# Design review: a minibinder against a Dyadobacter HEPN domain protein

The target was a HEPN domain-containing protein from Dyadobacter.

Target sequence: MAHTEDHLRQATRNLKFLENINQLVTDSLDWQVTTCFYTALHLINAHLANFGMQYKTHHDVDDAINPAHRLSPCKISEDTYKAYKMLYNLSRRSRYLVMVTNNRVVDTGKAELTYCKHQARALRHLNTVLEFYCGQYDAKISLVKIMCGGGDWGCKSSTLLTLVVLKK

Starting binder sequence: SKELLKDMVDFMAEIMEDDGEFSPPDNKLLLKIMEFMPKETGDPEAKKLVEKFKNDPDKRKAIMKAFIKIMQKLVS

In silico complex, binder last:
């Protein structure tokens, strides 16, 4: 069983990877969106581990944390759950030949490009999950500085959970 | 740097493990990472595996495992 500390260590490593590819790898917005999702997933798994829970599938994780699901043992806030689900959908959009349109998954036979607006949304949602975990558990997670190329960025906070947005 | 390349290999492995039953032949992100890494190392065997990955969708999991193994050796 992976412990809370193992998940937090991996989330921290993923944040550093996100910072590095943001700065060093041209045309990596799809990598960044996916890394945002896996960072958030490890934060959610750390939350589940604090309840002594571990699940192998995304469906089981979803069921365990869903605030609207009566039997969910490890409910999180509605805002955090929505942020996590948006990250999941953004990550799949960036990885597969599947399009999400009007809250529906549509297989188009071709992949969608990842733009700065998707990166900005992913960063904002990751910040929501970070704020949840750090607020709930009084945890300290290292700051990273991410250049966001425009559009709607995900963070307004001046704390560790604030992503530094640089003008393009 | 070898540390960034190691993180990329670990990132690919995490995606592949997570996508297990959902590893469609057209996982564009994995292909994009696979194409990026041989350019940085220049390894001809890795480049051959990238072409096999593109052209042999039925064997993509096996090809990805071989690619990860080669890259782990190169970055160790």
């Amino acid at each position: 069983m992976a412990h809370t500390e193992d998940h937090l260590r991996q989330a921290t490593r993923n944040l550093k990877f996100l910072e590095n590819i943001n700065q060093l790898v041209t045309d990596s917005l799809d990598w960044q969106v996916t890394t945002c999702f896996y960072t958030a997933l490890h934060l959610i798994n750390a939350h589940l581990a604090n309840f002594g829970m571990q699940y192998k599938t995304h469906h089981d994780v979803d069921d365990a944390i869903n605030p609207a699901h009566r039997l969910s043992p490890c409910k999180i806030s509605e805002d955090t759950y929505k942020a996590y689900k948006m990250l999941y959908n953004l990550s799949r959009r960036s990885r597969y030949l599947v399009m999400v349109t009007n809250n529906r998954v549509v297989d188009t036979g071709k992949a969608e490009l990842t733009y700065c607006k998707h990166q900005a949304r992913a960063l904002r949602h990751l910040n929501t999950v970070l704020e949840f975990y750090c607020g709930q558990y009084d945890a300290k997670i290292s700051l990273v500085k991410i250049m966001c190329g425009g559009g709607d960025w995900g963070c307004k906070s001046s704390t560790l959970l604030t992503l530094v947005v640089l003008k393009k | 740097s070898k540390e960034l390349l190691k993180d990329m290999v670990d990132f690919m492995a995490e995606i592949m493990e997570d996508d297990g039953e959902f590893s469609p032949p057209d996982n564009k992100l994995l292909l994009k990472i696979m194409e990026f890494m041989p350019k940085e190392t220049g390894d001809p065997e890795a480049k051959k595996l990238v072409e096999k990955f593109k052209n042999d969708p039925d064997k993509r999991k096996a090809i990805m495992k071989a690619f990860i193994k080669i890259m782990q050796k190169l970055v160790s």

All structures and outcomes here were computed from models of the interface, not measured.

## The loops and the third helix

In step 1, swapping binder aspartate 18 to leucine moved predicted affinity downward from the starting design, the first parent sequence. This loop aspartate had hydrogen-bonded to target Tyr38 and His58, whereas leucine lay against Tyr38, Leu41 and His42. Binder Asp19 and Pro24 also stopped packing against target Tyr96, so the cost may have extended beyond the swapped residue.

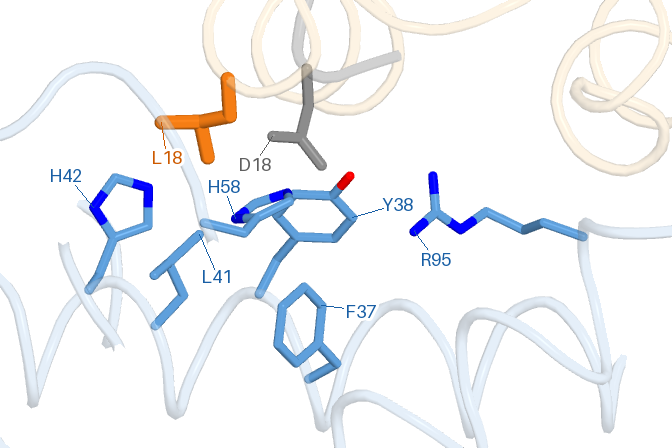
Aspartate 18 to leucine, with the old side chain gray, the new one orange, and target residues including Tyr38, Leu41, His42 and His58 blue. Only one of the repeated predictions is pictured each time, with dashes for its possible hydrogen bonds; only those that persist from model to model count as bonds in the text.

Step 2, aspartate 18 to alanine with asparagine 27 to arginine, produced looser predicted binding than the parent sequence. Alanine kept only packing against target Tyr38, and arginine lost the asparagine's contact with target Tyr96. Binder Asp19 also let go of target Arg95 and Tyr96. Neither swap could be blamed alone.

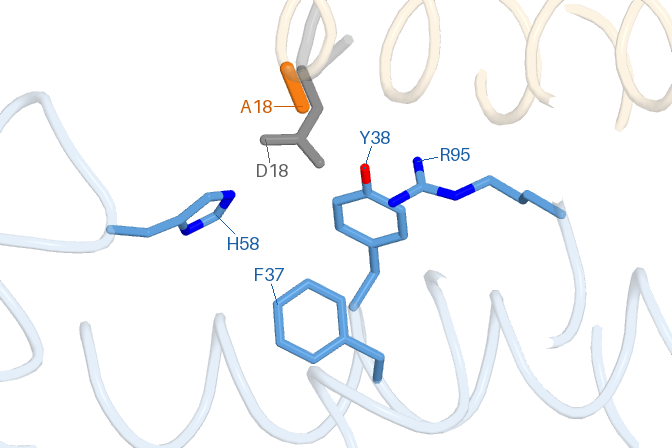
Aspartate 18 to alanine, beside target Phe37, Tyr38, His58 and Arg95.

Benchmarked against the parent sequence, step 3's phenylalanine 36 to leucine variant ranked lower for predicted binding. The ring, on the binder's third helix, had rested against target Val25 and Trp31. Leucine held neither and the binder shifted, suggesting that this hydrophobic patch needed the larger side chain's reach.

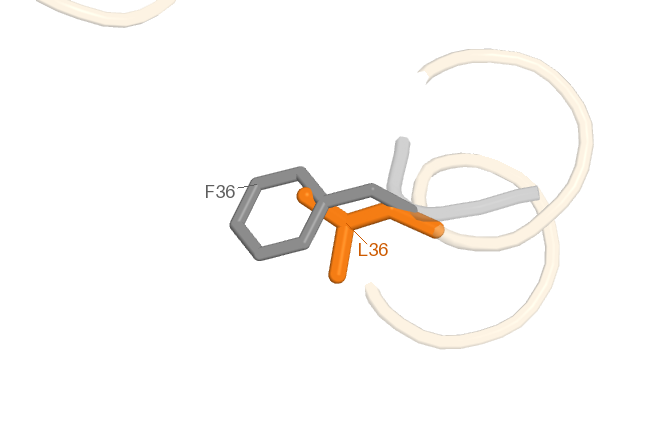
Phenylalanine 36 to leucine, with the old binder overlaid on the new pose.

## The first helix's polar face and the loop near target Tyr96

In step 4, aspartate 10 to histidine likely tied with the parent sequence on predicted binding and was not kept. This first-helix position gave up a salt bridge to target Arg13 but still lay against it, and gained a hydrogen bond to target Gln10. The exchange may have been roughly even.

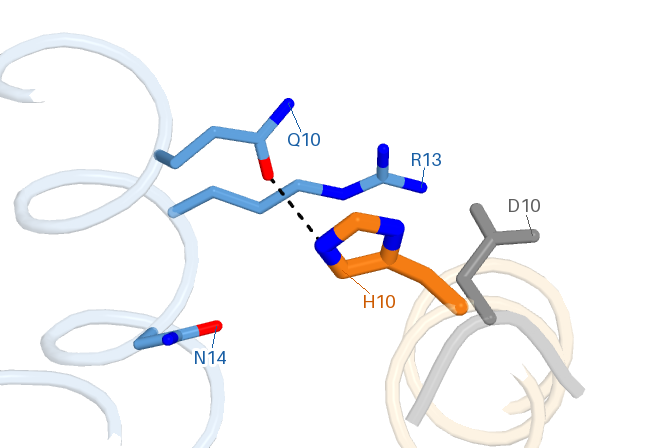
Aspartate 10 to histidine, beside target Gln10, Arg13 and Asn14.

Under step 5's swaps, glutamate 14 to histidine and phenylalanine 22 to leucine, modelled affinity fell. Histidine kept the hydrogen bond to target His42 and added one to Asn14, but left Tyr38. Position 22, in the binder's second helix, had no lasting target contact either way. The binder moved, and its Asp18 lost the hydrogen bond to target Tyr38, perhaps offsetting the local gain.

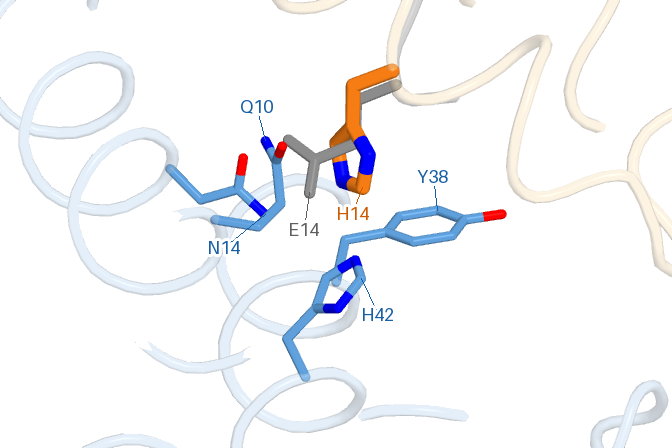
Glutamate 14 to histidine near target Gln10, Asn14, Tyr38 and His42, with the old binder overlaid on the new pose.

Step 6, glutamate 14 to glutamine with aspartate 26 to threonine, gave looser computed binding than the parent sequence. Glutamine hydrogen-bonded to target Asn14 and His42, while binder loop position 26 moved from target Leu97 to Trp31. The binder settled differently, separating its Asp19 from target Arg95 and Tyr96, a plausible source of the loss.

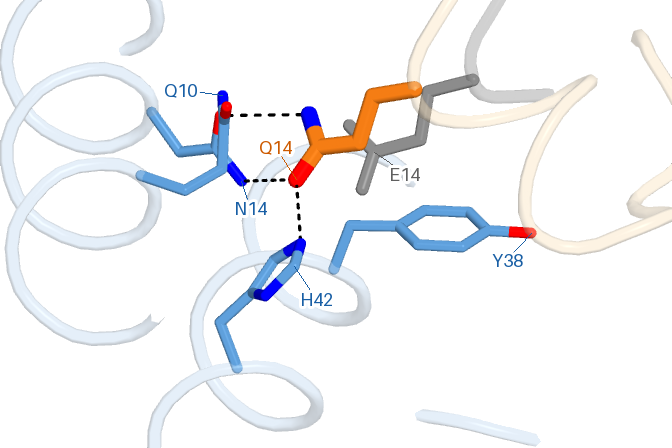
Glutamate 14 to glutamine, beside target Gln10, Asn14, Tyr38 and His42.

The step 7 variant, proline 24 to glutamate with asparagine 27 to leucine, ranked below the parent sequence for predicted binding. Both original loop residues had leaned on target Tyr96, and neither replacement found a stable partner. Removing proline may also have loosened the loop.

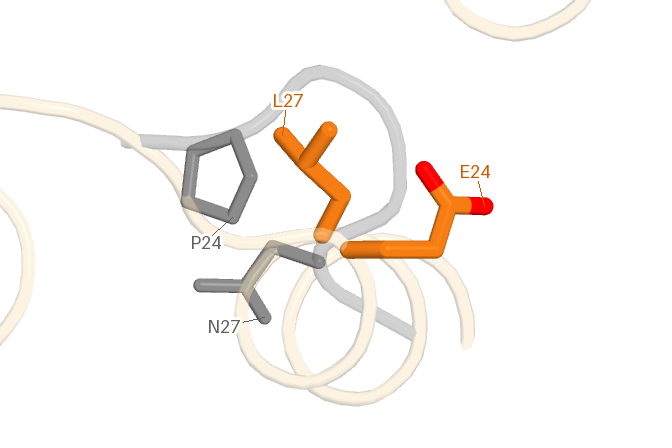
Proline 24 to glutamate and asparagine 27 to leucine, with the old binder overlaid on the new pose.

In step 8, glutamate 14 to glutamine alone likely won on predicted binding, and the variant became the parent sequence. Glutamine retained the hydrogen bond to target His42, added one to Asn14, and packed against Gln10 instead of Tyr38. Binder Asp10 also gained a hydrogen bond to target Gln10. An amide both donates and accepts hydrogen bonds, which probably suited this polar cluster. The result implicated the threonine in step 6's loss.

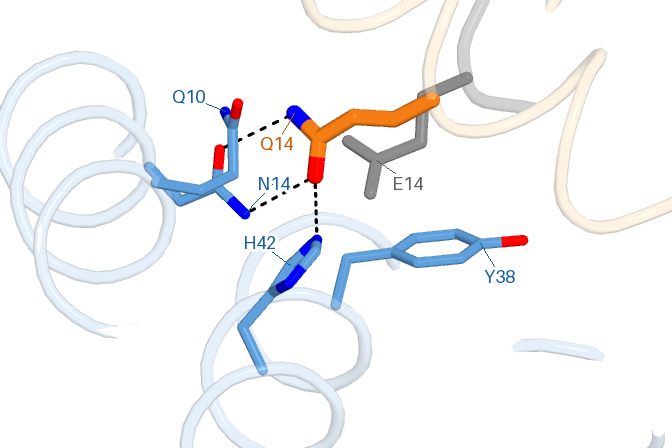
Glutamate 14 to glutamine, among target Gln10, Asn14, Tyr38 and His42.

## The helices over target Phe17 and Tyr38

Under step 9's swaps, aspartate 7 to glutamine and isoleucine 33 to methionine, predicted affinity rose, and both were carried forward. On the first helix, position 7 traded a salt bridge with target Arg13 for a hydrogen bond to Asn20. On the third, the longer methionine reached target Phe17 as well as Trp31. Binder Phe11 and Gln14 also gained packing against target Tyr38. Either swap, or both, could have supplied the benefit.

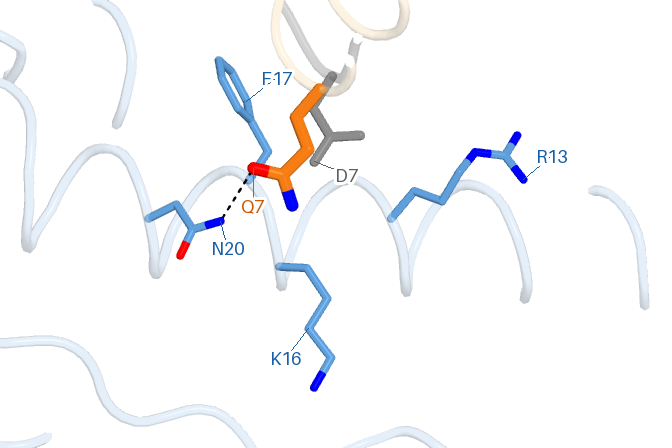
Aspartate 7 to glutamine, beside target Arg13, Lys16, Phe17 and Asn20.

Step 10, glutamine 14 to tyrosine with lysine 28 to leucine, produced far looser predicted binding than the parent sequence. Tyrosine kept target Tyr38 and His42 but lost Gln10 and Asn14, and binder Asp10 lost its bonds to target Gln10 and Arg13. Leucine touched target Leu97, where the parent's third-helix lysine had no consistent contact. The bulky ring may have disrupted the polar cluster, although it was not tested alone.

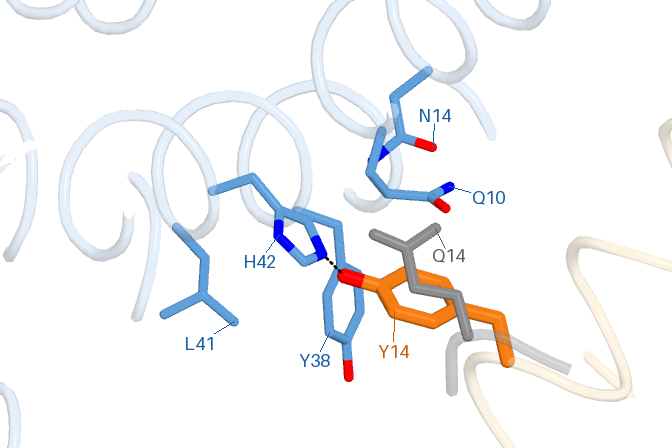
Glutamine 14 to tyrosine, beside target Gln10, Asn14, Tyr38, Leu41 and His42.

Compared with the parent sequence, step 11's variant, aspartate 10 to threonine with phenylalanine 11 to isoleucine, ranked far lower for modelled binding. Threonine only grazed target Gln10, giving up the hydrogen bond there and the salt bridge to Arg13. The phenylalanine had spanned target Phe17, Thr34, Thr35 and Tyr38, whereas isoleucine reached only Phe17. Both losses probably contributed.

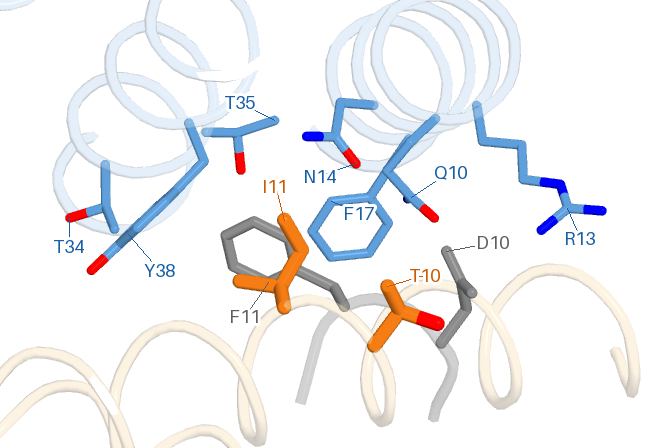
Phenylalanine 11 to isoleucine and aspartate 10 to threonine, near target Gln10, Arg13, Phe17, Thr34, Thr35 and Tyr38.

In step 12, glutamine 7 to aspartate with glutamine 14 to leucine likely lost to the parent sequence on predicted binding, by a wide margin. Aspartate recovered the salt bridge to target Arg13 at the expense of Asn20. Leucine, whose side chain cannot hydrogen-bond, kept only target Tyr38, and binder Met33 slipped off target Phe17. This fitted a preference for an amide at position 14 without isolating it.

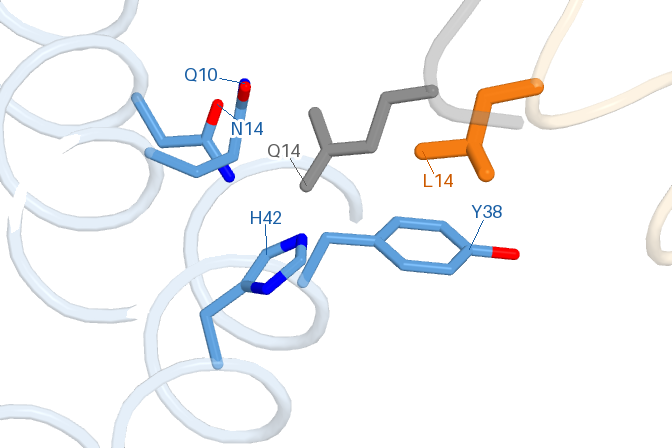
Glutamine 14 to leucine, beside target Gln10, Asn14, Tyr38 and His42.

## The loops near target His58 and Arg92

Under step 13's swaps, aspartate 18 to leucine and asparagine 27 to glycine, predicted affinity stayed about level, and the parent sequence was retained. Leucine rested on target Tyr38 without the aspartate's hydrogen bonds, while glycine gave up only a glancing contact with target Arg95. The same leucine had been unfavorable in step 1, so its effect apparently depended on the surrounding sequence.

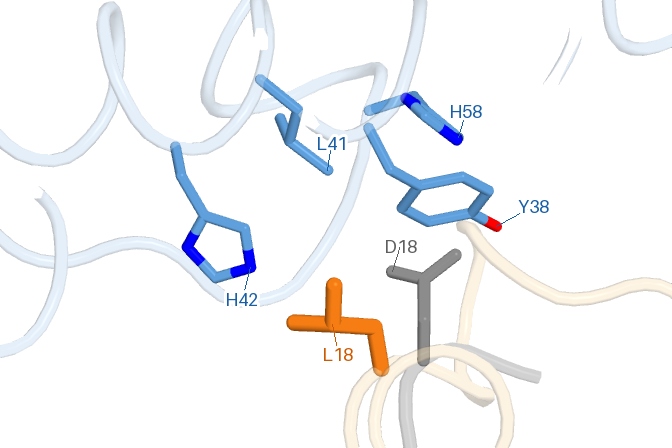
Aspartate 18 to leucine, beside target Tyr38, Leu41, His42 and His58.

Step 14, proline 25 to alanine, produced roughly equivalent predicted binding and was not adopted. The loop proline had no regular partner on the target. Alanine lay against target Arg92, but that contact seemed to add little.

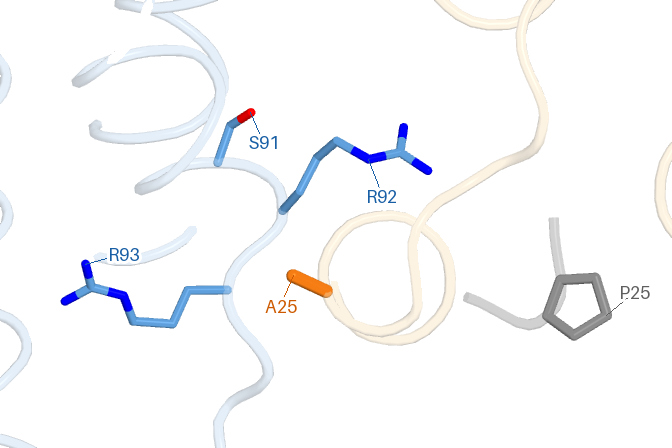
Proline 25 to alanine near target Ser91, Arg92 and Arg93, with the old binder overlaid on the new pose.

Step 15's aspartate 18 to alanine variant ranked about equally with the parent sequence for computed binding and was also set aside. Alanine still touched target Tyr38 but lost the hydrogen bonds to it and His58. Those bonds therefore appeared dispensable in this parent.

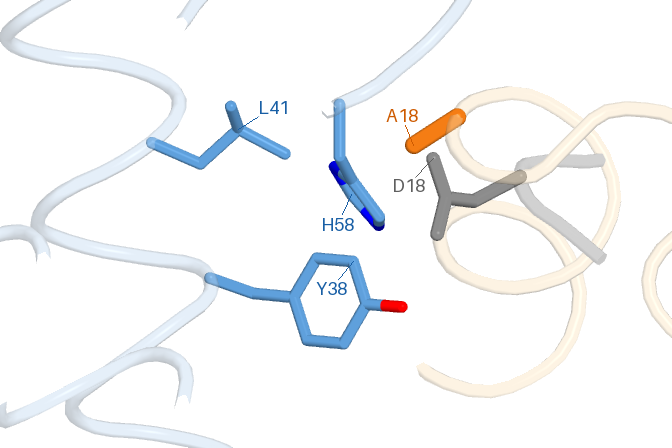
Aspartate 18 to alanine, beside target Tyr38, Leu41 and His58.

## The surface around target Trp31 and Thr34

In step 16, methionine 33 to aspartate likely lost to the parent sequence on predicted binding. Aspartate stayed against target Trp31 and hydrogen-bonded to it, but no longer reached Phe17. Binder Phe11 also lost target Tyr38. Placing a charge on this aromatic surface probably cost more than the new bond returned.

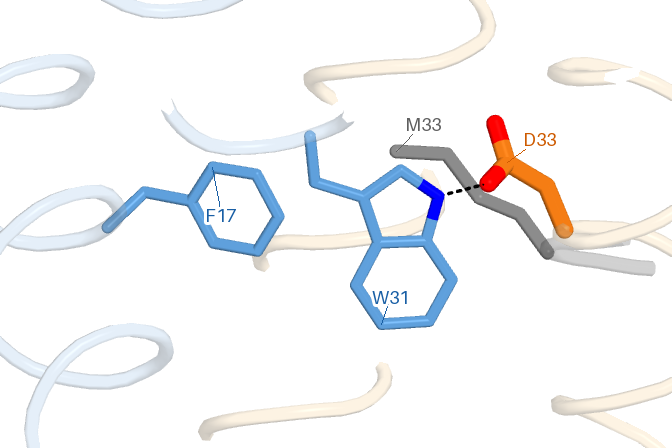
Methionine 33 to aspartate, beside target Phe17 and Trp31.

With step 17's third-helix swaps, leucine 29 to methionine and lysine 32 to tyrosine, modelled affinity declined. Methionine kept target Trp31 but lost Thr34 and Arg95. The lysine had formed salt bridges with target Asp27 and Asp30 and bonded to the Asp27 backbone, while tyrosine held no lasting contact. The binder shifted, possibly because that charge pairing had helped position it.

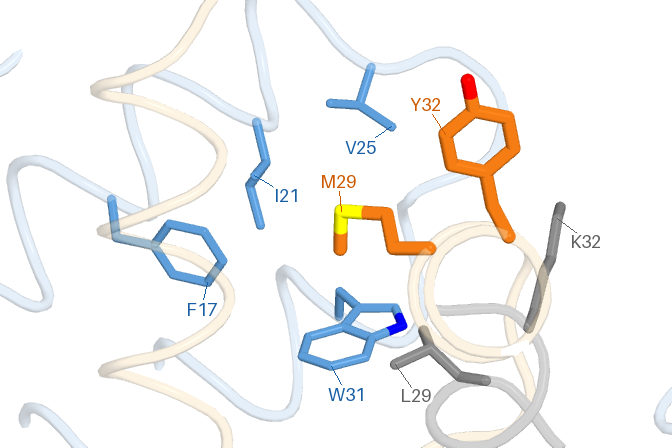
Leucine 29 to methionine and lysine 32 to tyrosine near target Phe17, Ile21, Val25 and Trp31, with the old binder overlaid on the new pose.

Step 18, phenylalanine 11 to tyrosine with leucine 29 to proline, produced tighter predicted binding than the parent sequence, and both swaps were kept. Tyrosine preserved the ring's packing against target Phe17, Thr35 and Tyr38 and added a hydrogen bond to Thr34. Proline retained target Thr34 and Arg95, added Asp30 and Ser94, and made a backbone hydrogen bond to Trp31. Proline is often tolerated near the start of a helix and may have steadied this one, but the swaps' contributions were not separated.

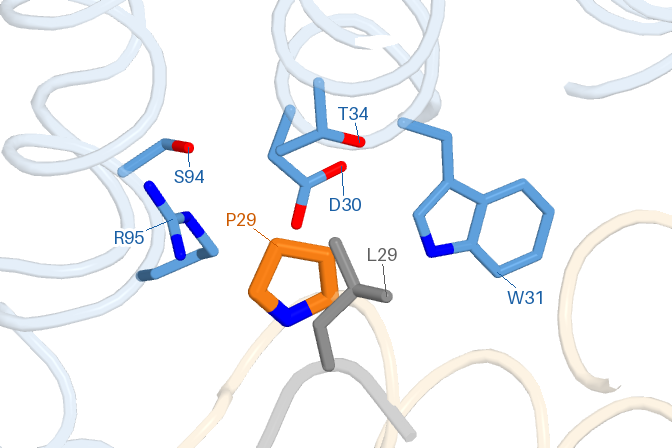
Leucine 29 to proline, beside target Asp30, Trp31, Thr34, Ser94 and Arg95.

## The whole interface

The best design came from step 18 and ranked far above the start for predicted binding. It carried aspartate 7 to glutamine, phenylalanine 11 to tyrosine, glutamate 14 to glutamine, leucine 29 to proline and isoleucine 33 to methionine.

Final binder sequence: SKELLKQMVDYMAQIMEDDGEFSPPDNKPLLKMMEFMPKETGDPEAKKLVEKFKNDPDKRKAIMKAFIKIMQKLVS

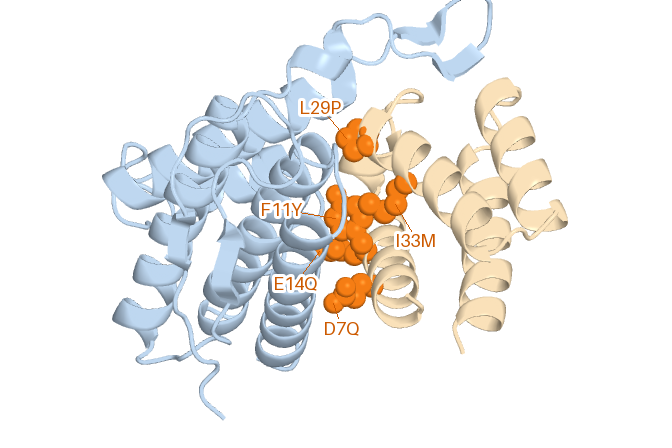
The whole final complex, with the target pale blue, the binder pale orange, and side chains that differ from the start as orange spheres.

The predictions favored hydrophobic cover over target Phe17, Trp31 and Tyr38. That meant aromatic rings at binder positions 11 and 36 and a long nonpolar side chain at 33, supported by the binder's untested Leu4, Met8 and Ile15. Binder Tyr11 with Pro29, and Gln7 with Met33, were favored as pairs.

Around that core, the models favored matched polar groups. The clearest case was binder Gln14, bonding to target Asn14 and His42. Paired swaps also suggested keeping a positive charge at binder position 32, facing target Asp27 and Asp30, and a polar side chain at binder position 10 able to reach target Gln10 and Arg13.

The predictions disfavored aspartate at binder position 33 and leucine at 36. They also disfavored combinations that removed the ring at 11, put histidine, tyrosine or leucine at 14, or disturbed the starting loop's contacts with target Tyr96 and Leu97. Binder positions 18 and 25 tolerated alanine in a later parent, but position 18 showed that a loop's tolerance in one sequence may not carry over to another.